Nanobody design against a DUF1488 domain-containing protein

The target is a DUF1488 domain-containing protein from unclassified Hyphomicrobiales.

Target sequence: MPLLTDPDSAFIRTERGVAFAMREGSTRQACLVTMEALQDMRTKYHADALETSEEEVFQARRPEIEAIARAKFDRGDLSDDGMVEVRAADIS

Starting nanobody, numbered sequentially along the chain: QVQLQESGGGTVQPGGSLKLSCSAAPEPTSRILSMGWFRQAPGQEREFVAGIPLVFGLIYYADSVKGRFTISRDNAMNAVYLQMNSVKAEDTAVYYCAASERFLVSEDEDKYDYWGQGTQVTVSS

This is the structural model for those sequences.
């Protein structure tokens, strides 16, 4: 079953990055976009606003990040504990 | 093996409050990555109430309890709490703590690896 956008749009900043959820049916799958990925996106797409927080970058780029997470989930690219991680290498 | 222990059940009047607790033993255990609450009223199937992934704090509630119940966690332990406010007769049930070794919260019982024995909550009208 594909991952879909979670309509609650909840997210939390952690030391590792921004954690968020996507839906697989009645299951909310934990996802993470790494701090490094958010920092790379800020540099690449938001260079004129370097004071933009990682959370603000996440909110601005969330559909793109979620599309990457969906693709990784669809091909079974999960961490050992079953989390979907969107890393800097995934952004290019 | 991981064992879940619920506490805090009892009798409460409609509109009242009650706080349930659940802890995992042996502590600490890194294998539990989410915890939640289910409940079962007599003659009904067990239903999801609330859940929280223990690492990230992303909280999810069943629609029937949103705004009335609050799930929280103890960051130092694999423990969760359910604060039940504005309780209704419909909240009468056995409440079960559940835990998963995956970073997910689900209404599907099959996603959970460990279950407590349950604690009775009775809302007397």
């Amino acid at each position: 079953m594909p991952l879909l956008t979670d309509p609650d749009s909840a997210f939390i900043r952690t030391e590792r990055g921004v954690a968020f959820a996507m839906r697989e049916g009645s299951t909310r799958q934990a996802c993470l976009v790494t701090m490094e990925a958010l920092q790379d996106m800020r540099t690449k797409y938001h260079a004129d606003a370097l004071e933009t927080s990682e959370e603000e970058v996440f909110q601005a780029r969330r559909p793109e990040i979620e599309a990457i997470a969906r693709a990784k989930f669809d091909r079974g690219d999960l961490s050992d504990d079953g989390m979907v991680e969107v890393r800097a290498a995934d952004i290019s | 093996q991981v064992q879940l222990q619920e506490s805090g059940g009892g009798t409460v009047q409609p509109g009242g409050s009650l706080k349930l607790s659940c802890s995992a033993a042996p502590e600490p255990t890194s294998r539990i990555l989410s915890m939640g609450w289910f409940r079962q009223a007599p003659g009904q199937e067990r239903e999801f109430v609330a859940g929280i992934p223990l690492v990230f704090g992303l909280i999810y509630y069943a629609d029937s309890v949103k705004g009335r119940f609050t799930i929280s966690r103890d960051n130092a332990m694999n423990a969760v709490y359910l604060q039940m406010n504005s309780v209704k007769a419909e909240d009468t049930a056995v409440y079960y703590c559940a835990a998963s070794e995956r970073f997910l919260v689900s209404e599907d019982e099959d996603k959970y690896d460990y279950w407590g024995q349950g604690t009775q909550v009775t809302v007397s009208s």

Every structure and every change in binding described here comes from computer prediction, not from measurement.

What happens if the nanobody takes Leu104→Arg and Asp110→Ser together in CDR3? Predicted affinity falls. Leu104 rests against target Thr27, while Asp110 has no stable contact. The variant cannot be placed on the target with confidence, so we cannot inspect its contacts or separate the two mutations. The starting design remains our template, the best so far.

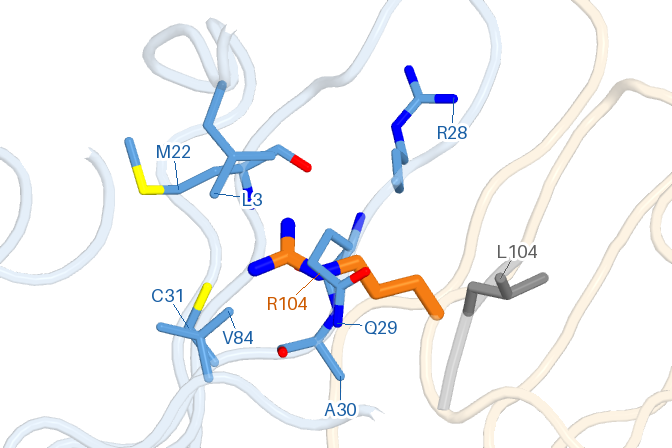
Leu104→Arg overlaid on the template's pose near target Arg28, Gln29 and Ala30, with the old side chain gray, the new one orange and target residues blue. The close-ups each come from a single predicted structure, whose polar contacts are dashed; the text goes by what most predictions agree on, which may be fewer bonds.

What about Pro53→Ile in CDR2? The modelled interface improves greatly. Proline makes no lasting contact, whereas isoleucine reaches target Ala30, and elsewhere nanobody Lys66 gains a salt bridge to target Asp8. A branched hydrocarbon suits alanine's methyl group, though releasing proline's constraint on the backbone may also help. Ile53 joins the template.

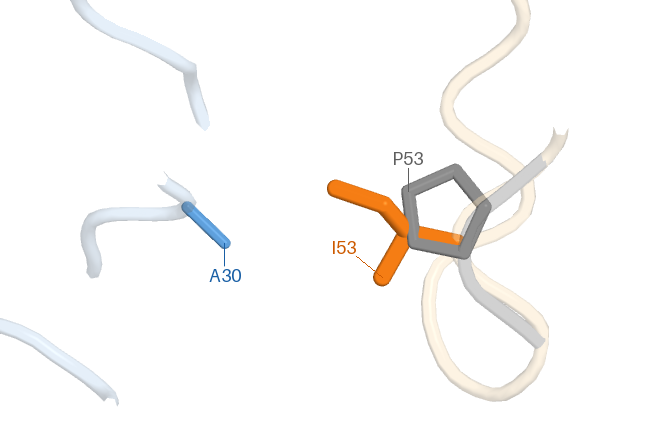
Pro53→Ile beside target Ala30.

How does the template respond to Tyr60→Lys in CDR2 with Val105→Leu in CDR3? Predicted affinity falls sharply, and neither mutation is kept. Both original residues meet target Arg28, Tyr60 by packing and Val105 through a hydrogen bond between backbones. Lysine would put a positive charge beside that arginine, a plausible source of trouble, but the variant has no reliable pose in which to check.

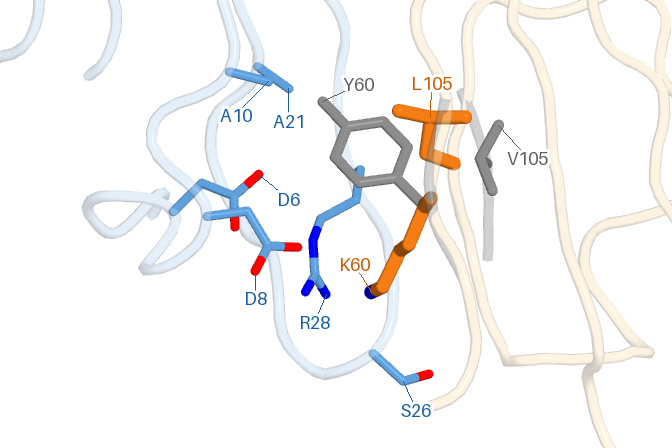
Tyr60→Lys and Val105→Leu overlaid on the template's pose near target Asp6, Ala21, Ser26 and Arg28.

Suppose we combine Leu58→Ser in CDR2 with Asp108→Asn in CDR3? The modelled interface deteriorates severely. Leu58 lies on a hydrophobic patch formed by target Ala10, Phe11, Ile12, Ala19 and Phe20, while Asp108 only grazes target Ser26. Small, polar serine seems ill suited to the patch, though a paired change with an uncertain pose cannot establish that. The template stands.

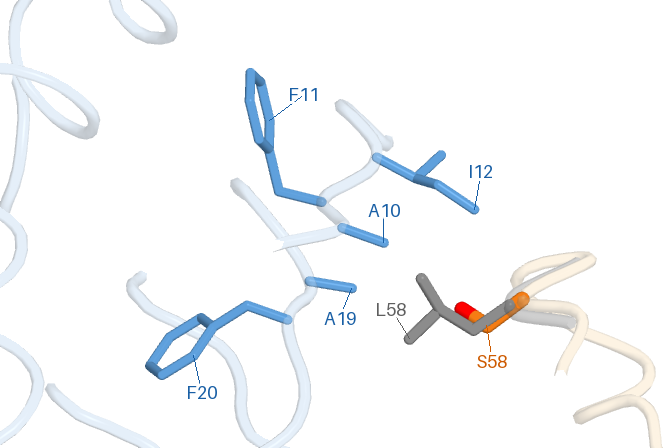
Leu58→Ser with target Ala10, Phe11, Ile12, Ala19 and Phe20.

What does Glu107→Tyr do in CDR3? It lowers predicted affinity and is dropped. Glutamate packs against target Ser26, and their backbones share a hydrogen bond. Tyrosine preserves the bond but gives up the packing, and the salt bridge from nanobody Lys66 to target Asp8 disappears as well.

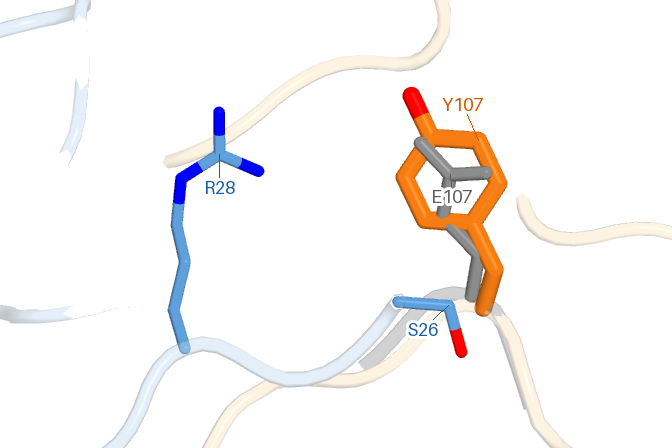
Glu107→Tyr near target Ser26 and Arg28.

And Glu107→His, with a smaller ring? Predicted affinity falls, so glutamate stays. Histidine retains both the backbone bond and the packing with target Ser26, leaving the contacts unable to explain the loss. Both replacements remove a negative charge near target Arg28 and install a rigid ring, and either feature could matter.

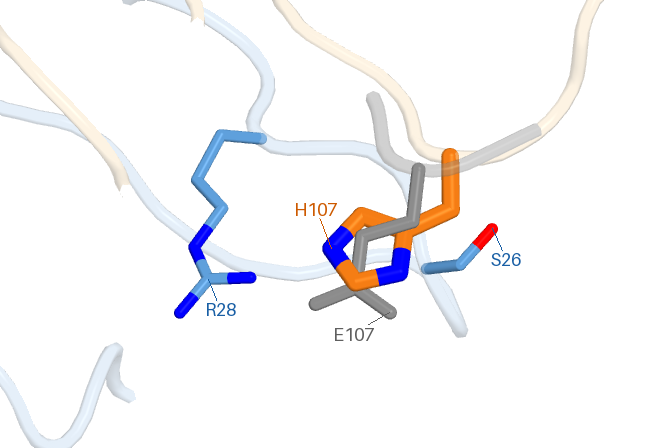
Glu107→His near target Ser26 and Arg28.

What does Val105→Leu do by itself? The modelled interface holds about steady, and the template keeps valine. The backbone bond to target Arg28 survives, although nanobody Ile53 loses touch with target Ala30. Since leucine is tolerated alone, Tyr60→Lys becomes the likelier cause of the earlier pair's decline.

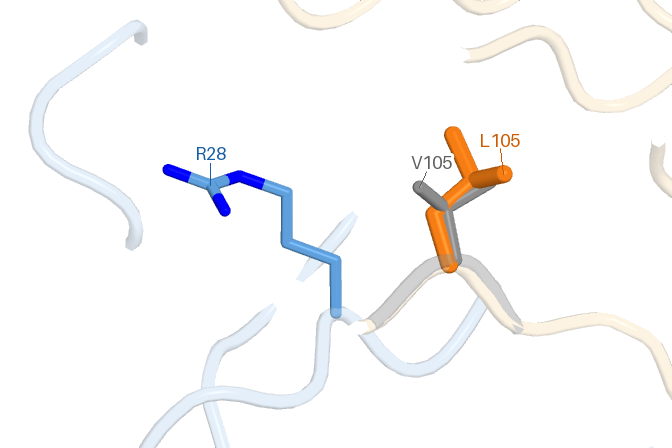
Val105→Leu beside target Arg28.

How do Leu58→Tyr and the CDR3 mutation Lys111→Tyr fare together? Predicted affinity drops steeply, and both are discarded. Tyr58 packs against target Ile12, Phe20 and Ala21 and hydrogen bonds to the backbone of Ala19 and Phe20, but abandons Ala10 and Phe11. Position 111 stays at the fringe with either side chain. Elsewhere, nanobody Phe56 trades target Thr14 for Ala30, Lys66 loses its salt bridge, and Ser106 loses its bond to the backbone of target Ser26. Accommodating the hydroxyl at 58 may shift the fit, though neither mutation is isolated.

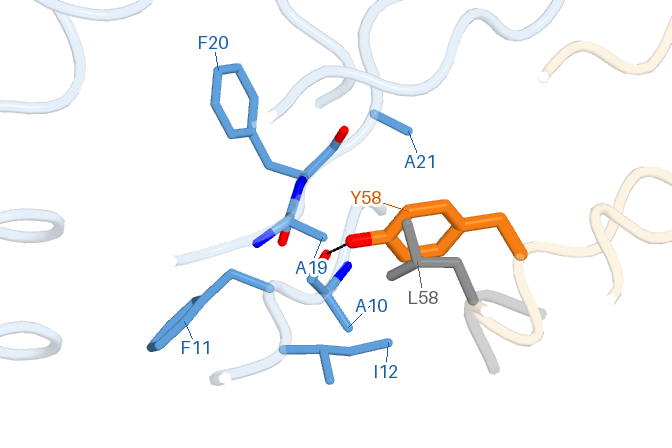
Leu58→Tyr with target Ala10, Phe11, Ile12, Ala19, Phe20 and Ala21.

What if Leu58→Ser is the only change? The modelled interface deteriorates badly, so leucine remains. Where leucine covers the target's hydrophobic patch, serine just brushes Ile12. This mutation is enough for a large loss without Asp108→Asn, probably because it leaves that nonpolar surface uncovered.

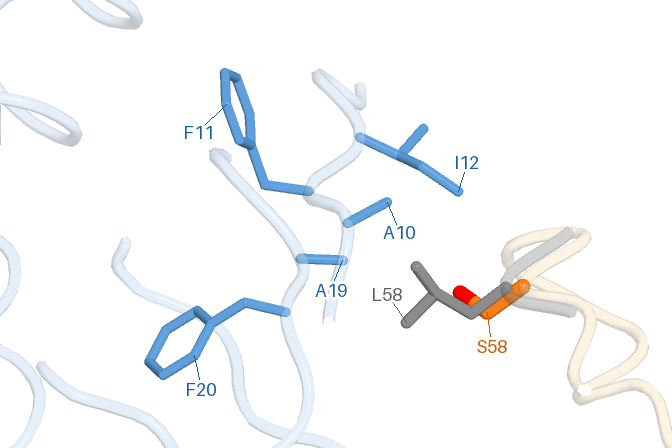
Leu58→Ser alone, with target Ala10, Phe11, Ile12, Ala19 and Phe20.

Now consider Arg102→Lys with Leu104→Tyr, both in CDR3: which way does the prediction move? Predicted affinity rises. Arg102 hardly reaches target Asp81, whereas lysine packs against it and hydrogen bonds to the backbone of target Asp80. Its slimmer, still positive tip may fit this acidic loop more easily. Tyr104 rests on target Thr27 as leucine does. Both mutations enter the template, and we cannot divide the credit.

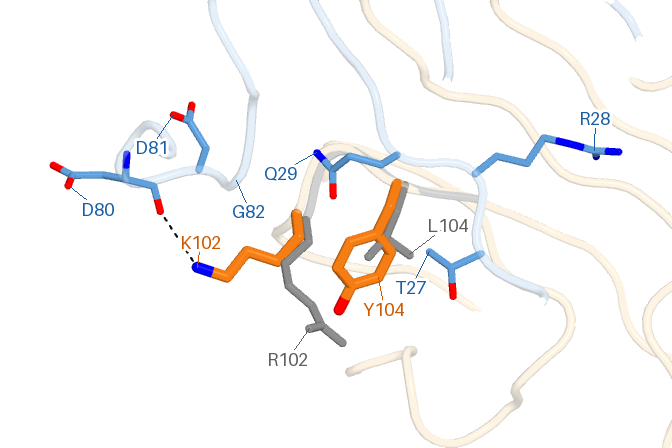
Arg102→Lys and Leu104→Tyr with target Thr27 to Gln29 and Asp80 to Gly82.

What follows from Leu58→Phe? The modelled interface improves, and Phe58 is carried forward. The ring keeps all of leucine's partners and adds target Ala21, while nanobody Phe56 gains target Ile12 and Ala30. A broad, wholly nonpolar side chain appears to cover the patch more fully. The gain comes despite the loss of the salt bridge between nanobody Lys66 and target Asp8, which suggests that the bridge is dispensable.

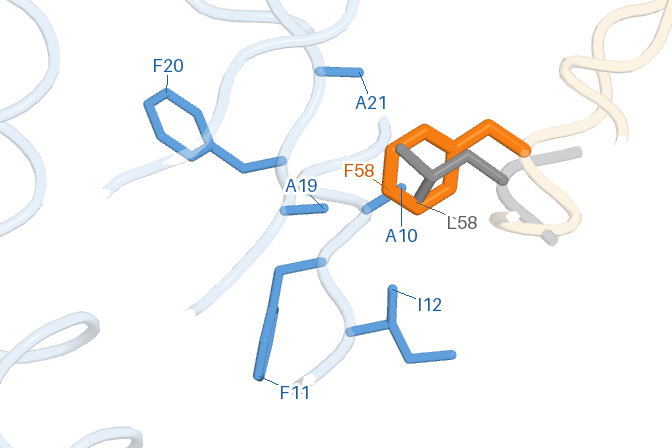
Leu58→Phe with target Ala10, Phe11, Ile12, Ala19, Phe20 and Ala21.

What is the effect of Val105→Trp? Predicted affinity falls a long way, and valine stays. Tryptophan keeps the backbone bond to target Arg28 and even adds packing against it, so the contacts alone do not account for this. Given that leucine is tolerated, the much bulkier indole may strain the loop's fit along the target strand.

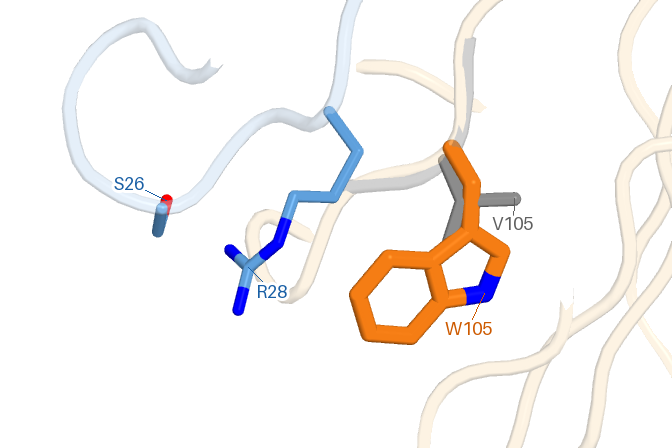
Val105→Trp near target Ser26 and Arg28.

How about Phe103→Leu in CDR3? Predicted affinity is essentially unchanged, and the template keeps phenylalanine. Both residues make backbone bonds with target Ala30 and Asp81 and pack against Asp81 and Met83. Leucine gives up side-chain contact with Ala30, and nanobody Lys102 stops packing against target Asp81, at little apparent cost. The aromatic ring seems optional here.

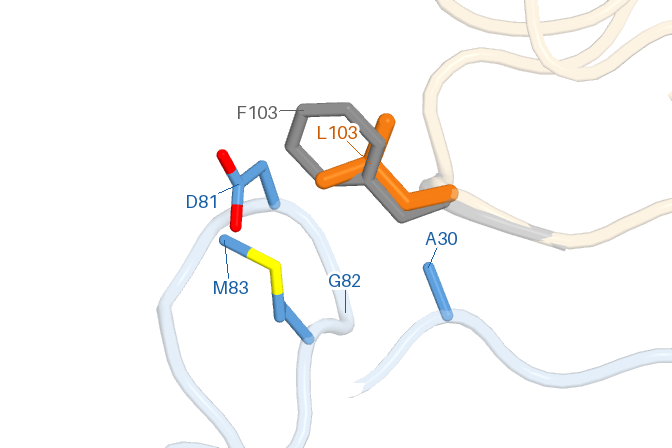
Phe103→Leu with target Ala30, Asp81, Gly82 and Met83.

Does Asp113→Glu in CDR3 make a difference? The modelled interface stays much the same, as we might expect when the charge is conserved and neither residue has a persistent contact with the target. Aspartate is retained.

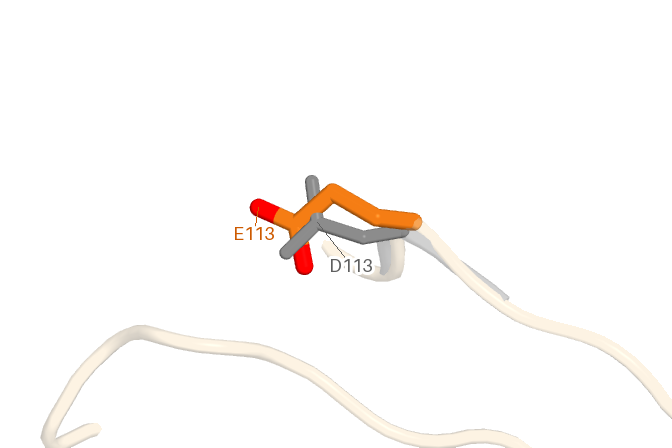
Asp113→Glu, with no target residue close enough to draw.

What if Tyr60→Phe accompanies Phe103→Leu? Predicted affinity scarcely moves, and neither is adopted. In the current template, Tyr60 hydrogen bonds to target Asp6 as well as packing against Arg28. Phenylalanine loses the bond and keeps the packing, while Leu103 makes the same contacts as before. The ring at 60 therefore seems to matter more than its hydroxyl.

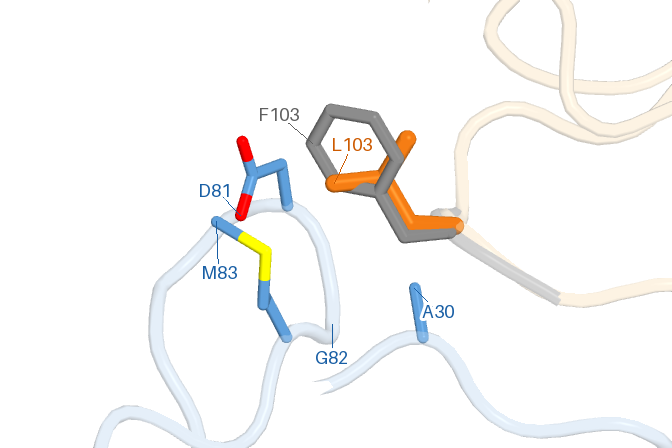
Phe103→Leu in the paired variant, with target Ala30, Asp81, Gly82 and Met83.

Where does a charge reversal in CDR3, Glu101→Arg, take us? The modelled interface is about level with the template, which is left as it is. A positive charge might seem apt near target Asp81, but arginine, like glutamate, only skims that residue, probably too loosely for the sign to count.

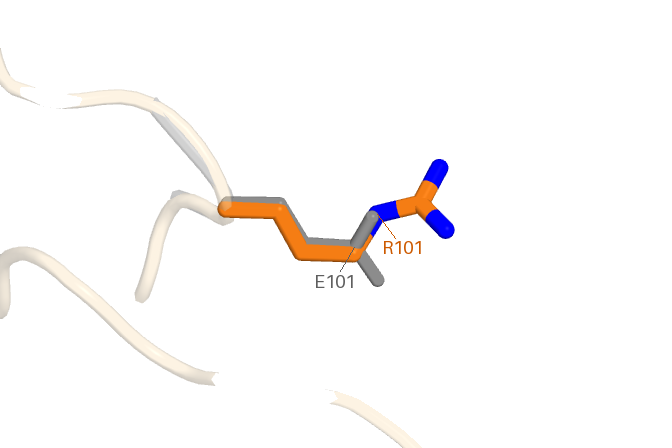
Glu101→Arg, with no target residue close enough to draw.

How does Phe58→Tyr with Phe103→Met compare? Predicted affinity falls, and both phenylalanines stay. Met103 reproduces the contacts of Phe103. Tyr58 keeps target Ala10 and Ala21 but leaves Phe11, Ile12, Ala19 and Phe20, instead bonding to Asp6 and packing against Arg28. Nanobody Tyr60 switches its hydrogen bond from target Asp6 to Arg28, and Lys102 loses its packing against target Asp81. The hydroxyl at 58 may draw the ring off the patch toward a polar partner, although tyrosine is never tested alone.

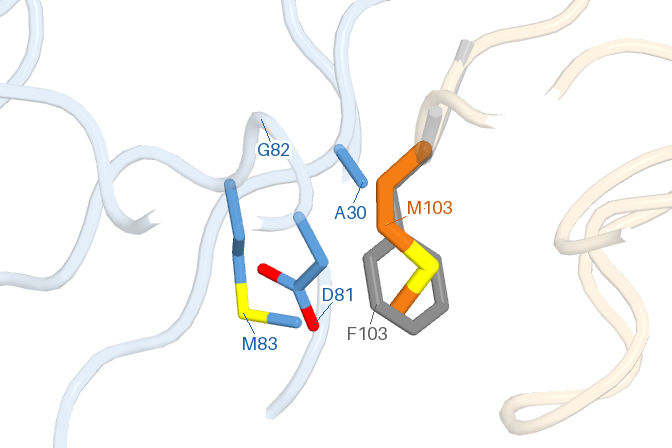
Phe103→Met with target Ala30, Asp81, Gly82 and Met83.

The best design overall carries Pro53→Ile, Leu58→Phe, Arg102→Lys and Leu104→Tyr. Its modelled interface is confidently predicted and greatly improved over the start.

Final sequence: QVQLQESGGGTVQPGGSLKLSCSAAPEPTSRILSMGWFRQAPGQEREFVAGIILVFGFIYYADSVKGRFTISRDNAMNAVYLQMNSVKAEDTAVYYCAASEKFYVSEDEDKYDYWGQGTQVTVSS

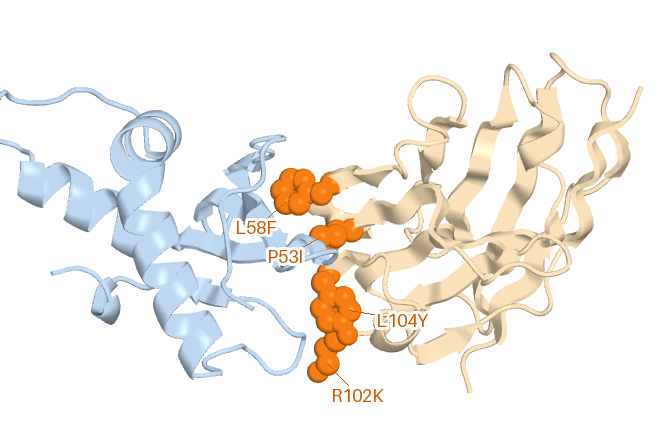
The final complex, with the target pale blue, the nanobody pale orange and the side chains that differ from the start as orange spheres.

So what does this target want from a binder? The predictions favor nonpolar cover from CDR2: phenylalanine at 58 over target Ala10, Phe11, Ile12, Ala19, Phe20 and Ala21, supported by Phe56 over target Ile12, Thr14, Ala19, Ala30 and Met83. They prefer isoleucine to proline at 53, even though its contact with target Ala30 does not persist in the final model, and they suggest an aromatic ring at 60 against target Arg28.

In CDR3, the modelled interface rests on backbone hydrogen bonds from positions 103, 105 and 107 to target Ala30 and Asp81, Arg28, and Ser26, respectively, with Ser106 bonding to target Thr27. Here the predictions favor phenylalanine or leucine at 103, a modest aliphatic side chain at 105 and glutamate at 107, plus the pairing of Lys102 at the target's acidic loop with Tyr104 on target Thr27. They weigh against serine at 58, tryptophan at 105 and tyrosine or histidine at 107, and, on the weaker evidence of paired mutations, against tyrosine at 58, lysine at 60 and Arg104 with Ser110.